# Amino acid replacements in a minibinder against an archaeal DUF1059 domain-containing protein

Target, a DUF1059 domain-containing protein from Archaea: MAYKFSCRDTGLDCDFKAEAETMDELMPKIAEHGKQAHDMAEISDETMQKVKAAITEEPKNESESDKKE

Starting binder: SARRRRRALLRRLRNISRRMKRLIDLILELVARVAGEKSAMYQFLMRQFREARSDREVMGWVMWGLLGLSMVDERAAREFRRRARRIMN

Co-folded model of the target and the binder:
């Protein structure tokens, strides 16, 4: 898994979380939740920045540092 | 092809203002440019716009599309904001 989102990290009292391998796959999950739970027609630039800040990227694989030629 | 499909969508929308239809066309154009018309984001937006029944619903999905655009390419998001301002004026 490469990308994670937690709605609580946006400052809302909400337990929603989503994960996806790509940002392209993650955004629809967040958008559908936002519309259903938070009425996204009221989304402000501030809220958009909070959503961006709440998305984290995690490595899919551990580094191959065991090599050492 | 993608332009034809967008125009077909826009012709079918009822209760949606011309101004909002222009915003739909704009956001789909930019998402297609940045992520491709086969991307999950593009297909998601197409589905939502096809089902939208009011300008308010359209605006909501447009704003989410803008957010998605900004996560992938901030230049495209700035282009959207600039062109959308002219549409709304």
């Amino acid at each position: 898994m490469a990308y994670k989102f937690s709605c609580r990290d946006t400052g809302l009292d909400c337990d929603f979380k989503a994960e996806a391998e790509t940002m392209d796959e993650l955004m629809p999950k967040i958008a559908e939740h936002g519309k259903q739970a938070h009425d996204m027609a009221e989304i402000s630039d501030e809220t958009m920045q909070k959503v961006k800040a709440a998305i984290t990227e995690e490595p899919k694989n551990e580094s191959e540092s065991d090599k050492k030629e | 092809s993608a332009r034809r499909r967008r125009r077909a969508l826009l012709r079918r929308l009822r209760n949606i203002s011309r101004r909002m239809k222009r915003l739909i066309d704009l956001i789909l154009e930019l998402v297609a440019r940045v992520a491709g018309e086969k991307s999950a984001m593009y297909q998601f937006l197409m589905r939502q716009f096809r089902e939208a029944r009011s300008d308010r619903e359209v605006m909501g999905w447009v704003m989410w599309g803008l957010l998605g655009l900004s996560m992938v390419d901030e230049r495209a998001a700035r282009e959207f904001r600039r062109r959308a301002r002219r549409i709304m004026n």

All structures and binding effects described here are computed predictions, not measurements.

## G60M

Binder Gly60, in helix 4, grazes target Ala41. The methionine mutant is strongly disfavored by the calculation. It yields no reliable complex, perhaps because this version of the interface cannot accommodate the added side chain.

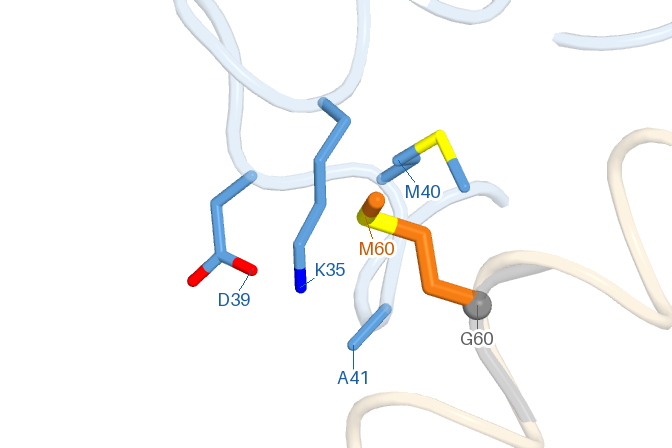
G60M overlaid on the earlier pose near target Lys35, Asp39, Met40 and Ala41, with the old residue gray, the new one orange and target residues blue. Only one of the repeated predictions is pictured each time, with dashes for its possible hydrogen bonds; the text counts only contacts that most of the models share.

## M63Y

Binder Met63, also in helix 4, rests against target Ile43. With tyrosine here, binding is predicted to be much weaker. No dependable pose emerges; a rigid ring may fit this surface less well than flexible methionine.

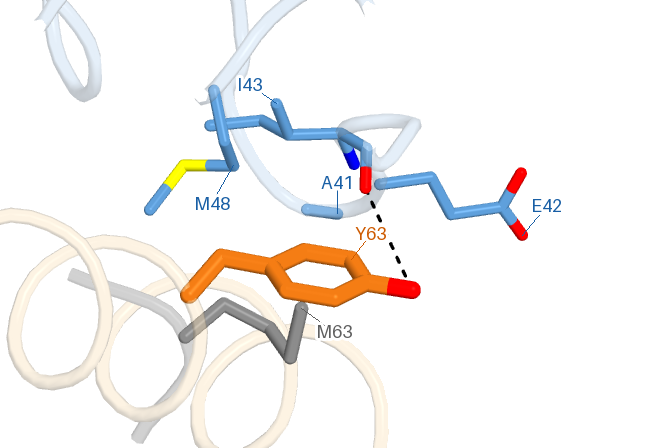
M63Y near target Ala41, Glu42, Ile43 and Met48.

## A35I

In helix 2, binder Ala35 brushes target Asp24. The calculation is essentially indifferent to isoleucine, and the starting sequence remains the working design. Ile35 reaches Asp24, but binder Met41 stops packing there and binder Arg56 loses its salt bridge to target Glu42, possibly canceling any gain.

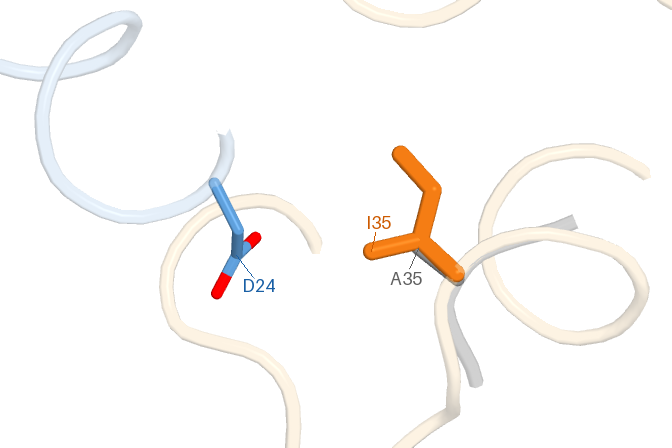
A35I beside target Asp24.

## A40H/L66A

Binder Ala40, in helix 3, touches target Asp24 and Glu25, with a backbone hydrogen bond to Asp24. Binder Leu66, in helix 4, contacts target Met48. The mutant is predicted to bind more tightly and becomes the working design.

His40 preserves the alanine's contacts, while Ala66 lets go of the target. Binder Met63 now reaches Met48, and binder Gln48 and Glu51 form a hydrogen bond and a salt bridge, respectively, with target Lys35. The benefit may come from this resettling, but neither replacement can be credited alone.

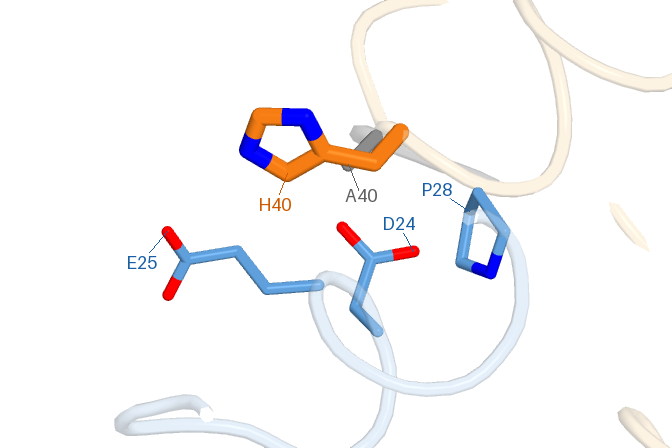
A40H beside target Asp24, Glu25 and Pro28.

## W64A/L67I

Both positions lie in binder helix 4. Trp64 contacts target Met27, Ile30, Ala31, Met40 and Ile43, and Leu67 contacts target Met27, Met48 and Val51. The calculation strongly disfavors this mutant and finds no credible pose. Removing the indole probably empties a hydrophobic hollow, and β-branched isoleucine may add to the misfit.

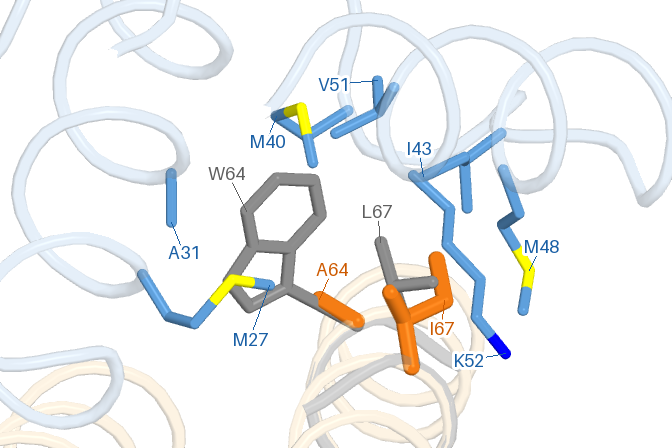
W64A/L67I overlaid on the earlier pose among target Met27, Ala31, Met40, Ile43, Met48, Val51 and Lys52.

## E57D/L67Y

Binder Glu57, in helix 4, skims target Ala41, while Leu67 sits against target Met27, Met48 and Val51. Much weaker binding is predicted. The placement of the binder becomes uncertain; tyrosine may be too bulky and polar for the leucine's site, although the shorter Asp57 could also contribute.

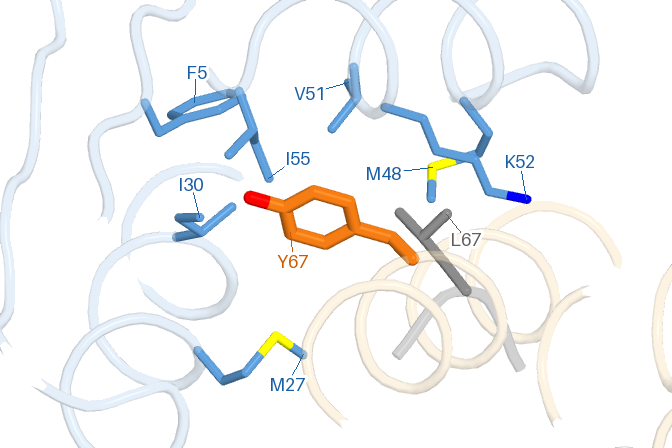
L67Y among target Phe5, Met27, Ile30, Met48, Val51, Lys52 and Ile55.

## F44M/L67R

Binder Phe44, in helix 3, covers target Pro28, Ala31 and Glu32, and Leu67 occupies its nonpolar site by target Met27. This pair is heavily disfavored by the calculation. No reliable complex forms, plausibly because a charge enters hydrophobic surroundings just as a flat aromatic contact is removed.

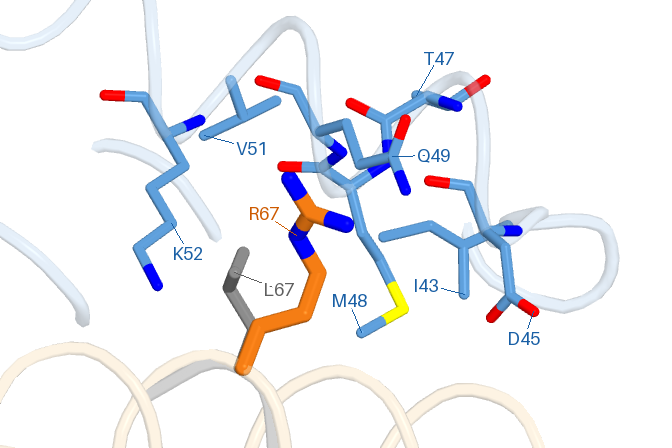
L67R overlaid on the earlier pose near target Ile43, Asp45, Thr47, Met48, Gln49, Val51 and Lys52.

## R33E

Binder Arg33, in helix 2, has no lasting contact with the target. Reversing its charge leaves predicted binding about the same, and the replacement is not kept. Glu33 also stays clear of the target, which probably explains the tolerance.

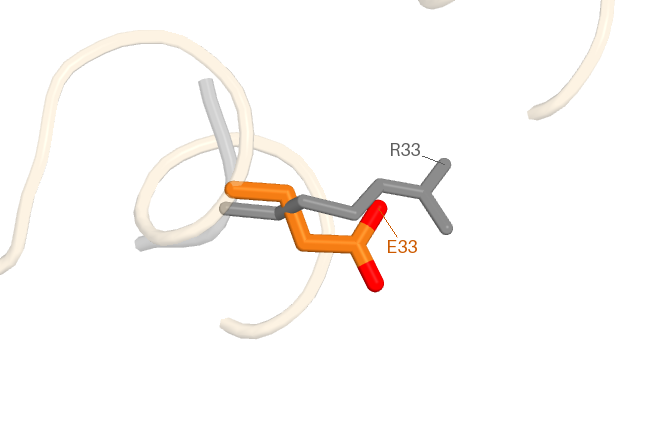
R33E, with no target residue close enough to draw.

## F44I/Q48M

In binder helix 3, Phe44 lies over target Pro28, Ala31 and Glu32, and Gln48 hydrogen-bonds to target Lys35. The mutant is predicted to bind far more weakly. Its pose is unresolved. Isoleucine lacks the ring's broad face and methionine is a poor hydrogen-bond partner, so either could be responsible.

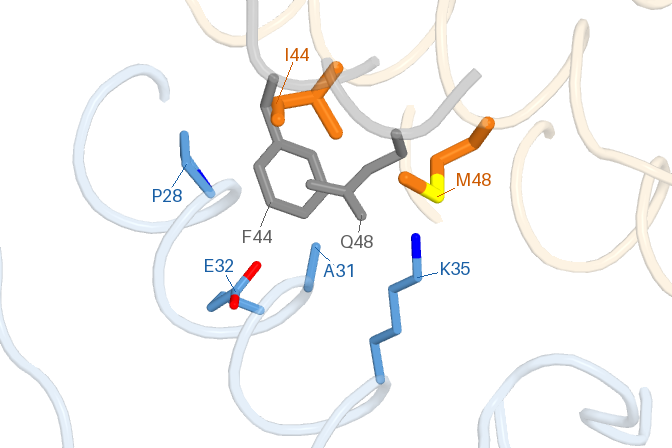
F44I/Q48M near target Pro28, Ala31, Glu32 and Lys35.

## E57M

Binder Glu57 makes only glancing contact with target Ala41. Methionine here is strongly disfavored by the calculation. No trustworthy pose is found, a result that so slight a contact does not explain.

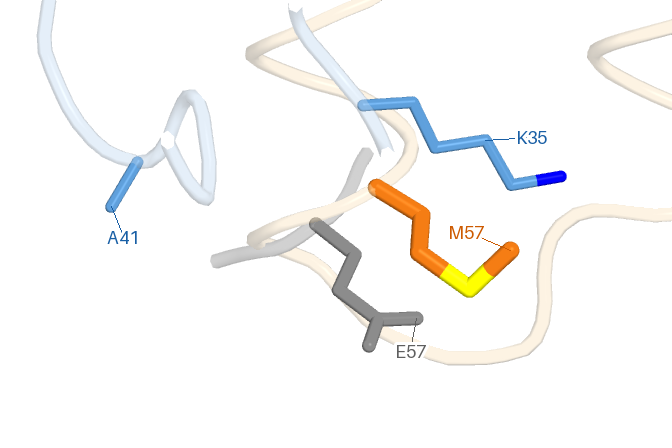
E57M near target Lys35 and Ala41.

## V31I/H40V

Binder Val31, in helix 2, lies away from the target, whereas His40 meets target Asp24 and Glu25. The mutant is predicted to bind more weakly. Ile31 remains out of contact, and Val40 keeps the backbone hydrogen bond and adds target Pro28. However, binder Gln48 and Glu51 both release target Lys35, suggesting an unhelpful shift of helix 3.

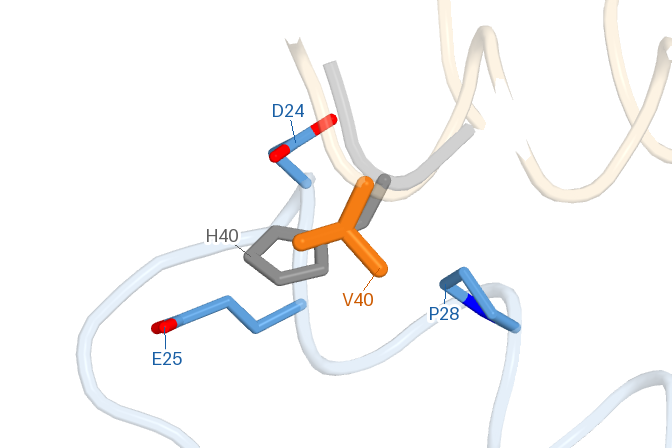
H40V beside target Asp24, Glu25 and Pro28.

## L67W

Here binder Leu67, which touches target Met27, Met48 and Val51, is replaced on its own. The calculation disfavors tryptophan. The ring contacts target Met48 and Lys52 but misses Met27 and Val51, while binder Met63 loses target Met48 and binder Trp64 loses target Ile43. It seems too large to enter the site without disturbing its neighbors.

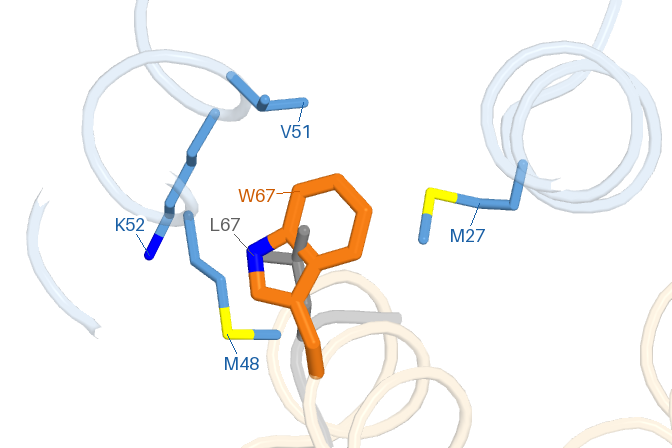
L67W near target Met27, Met48, Val51 and Lys52.

## G68Y

Binder Gly68, in helix 4, only just reaches target Met27. The tyrosine mutant is favored by the calculation and becomes the working design.

Tyr68 lies against target Met23, Asp24 and Met27, apparently filling space that glycine leaves empty. Elsewhere, binder Met41 gains target Pro28, binder Trp61 gains target Ala41, and binder Trp64 hydrogen-bonds to the backbone of target Met40.

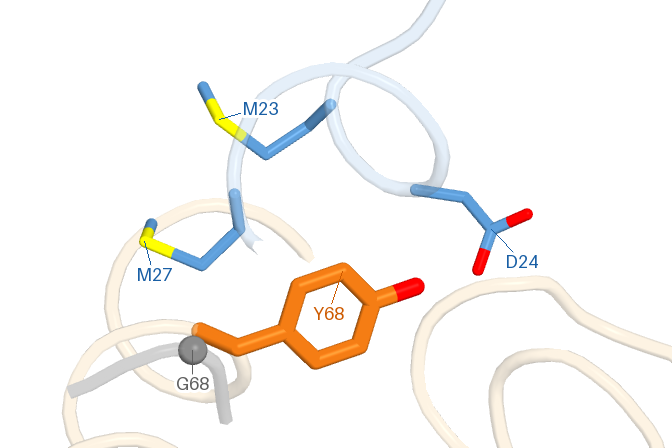
G68Y beside target Met23, Asp24 and Met27.

## S39K/M63Y/S70Y

Binder Ser39, in a loop, grazes target Asp24. In helix 4, Met63 contacts target Ile43 and Met48, and Ser70 brushes target Lys52. Together, the replacements are predicted to weaken binding greatly.

Lys39 touches Asp24 and Tyr70 touches Met48, while Tyr63 keeps Ile43 but trades Met48 for target Glu42. The recent contacts of binder Trp61 with target Ala41, Trp64 with the target Met40 backbone, and Tyr68 with target Asp24 disappear. Tyr63 is a likely contributor, since it is also disfavored alone.

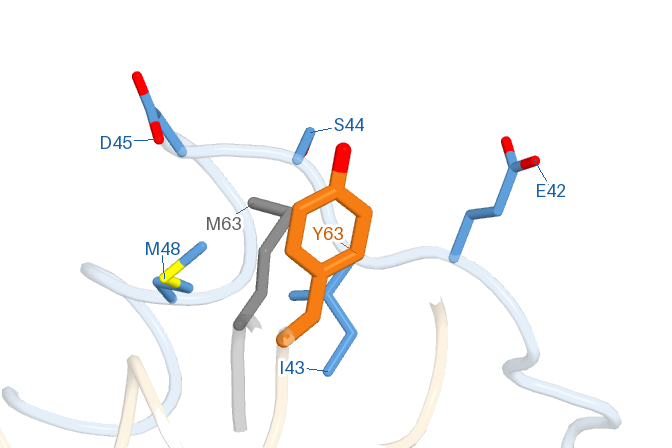
M63Y near target Glu42, Ile43, Ser44, Asp45 and Met48.

## G60M/A66N/S70E

Along binder helix 4, Gly60 skims target Ala41, Glu42 and Ile43, Ala66 has no persistent partner, and Ser70 grazes target Lys52. The mutant is predicted to bind more tightly and is adopted as the working design.

Met60 nestles against target Met40 and Ile43, Glu70 forms a salt bridge with Lys52, and Asn66 stays out of contact. Binder Trp64 adds packing with target Met40 and Met48 but loses its hydrogen bond. The links from binder Gln48 to target Lys35 and binder Trp61 to target Ala41 also lapse.

The new packing and charge pair plausibly outweigh these losses. G60M alone is strongly disfavored in the starting binder, so its effect appears to depend on the accompanying or earlier replacements.

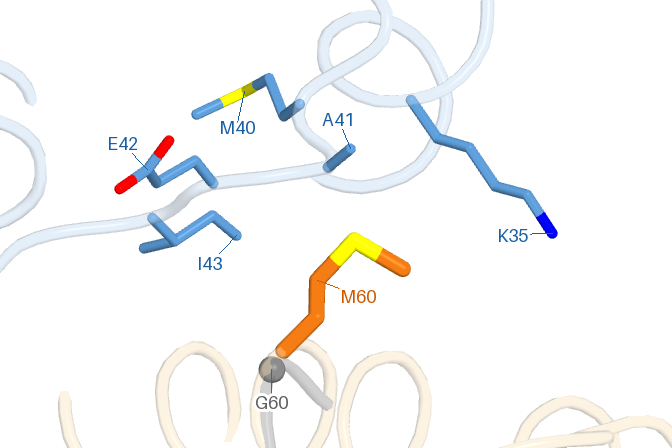
G60M near target Lys35, Met40, Ala41, Glu42 and Ile43.

## W64I/L67M

Binder Trp64 now spans target Met27, Ile30, Ala31, Met40, Ile43, Met48 and Val51, and Leu67 touches target Met27, Met48, Val51 and Lys52. The calculation disfavors this mutant.

Met67 keeps the leucine's partners, but Ile64 retains only Met48, pointing to the missing indole as the likelier cause. Binder Trp61 loses target Ala31, and binder Met63 loses target Ile43. Restored polar links to target Lys35 and a contact between binder Arg56 and target Ala41 apparently cannot compensate.

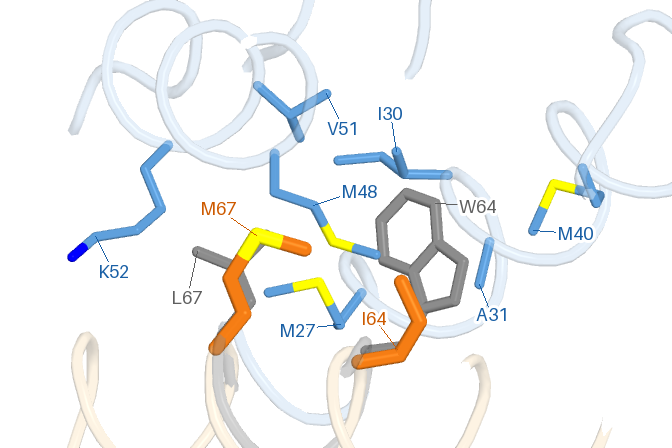
W64I/L67M among target Met27, Ile30, Ala31, Met40, Met48, Val51 and Lys52.

## The resulting design

The best design carries A40H, G60M, L66N, G68Y and S70E. It is predicted to bind much more tightly than the starting binder, with a confidently modeled interface.

Final sequence: SARRRRRALLRRLRNISRRMKRLIDLILELVARVAGEKSHMYQFLMRQFREARSDREVMMWVMWGNLYLEMVDERAAREFRRRARRIMN

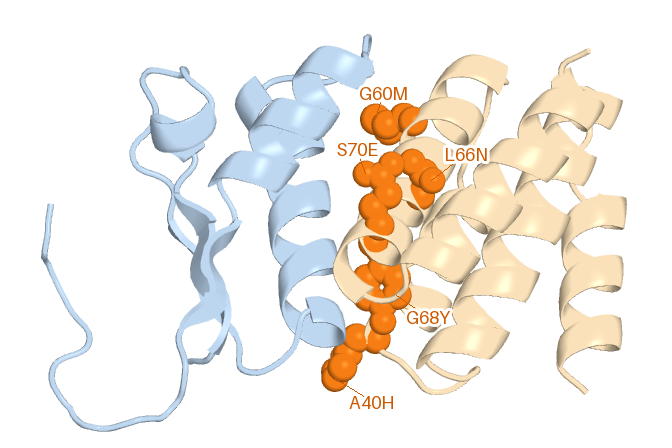
The final complex, with the target pale blue, the binder pale orange and side chains that differ from the start as orange spheres.

## What this target asks of a binder

The predictions favor a hydrophobic face on binder helix 4, with a large aromatic at 64 and a leucine-sized aliphatic at 67 against the target patch around Met27, Met48 and Val51. Flexible methionines at 63 and 71 reach target Ile43 and Ile55, respectively, and binder Trp61 covers target Ala31 and Lys35. Tyrosine at 68, beside target Met23 and Met27, is the only improvement isolated by a single replacement.

In helix 3, the favored designs keep backbone hydrogen bonds from binder 40 and 41 to target Asp24, and Phe44 over target Pro28 and Ala31. Methionine at 60 and an acid at 70, facing target Lys52, are favored as part of a combination.

The calculations argue against tyrosine at 63, tryptophan at 67 and methionine at 57. On the evidence of combined replacements, they also discourage shrinking Trp64, removing Phe44 or placing tyrosine or arginine at 67.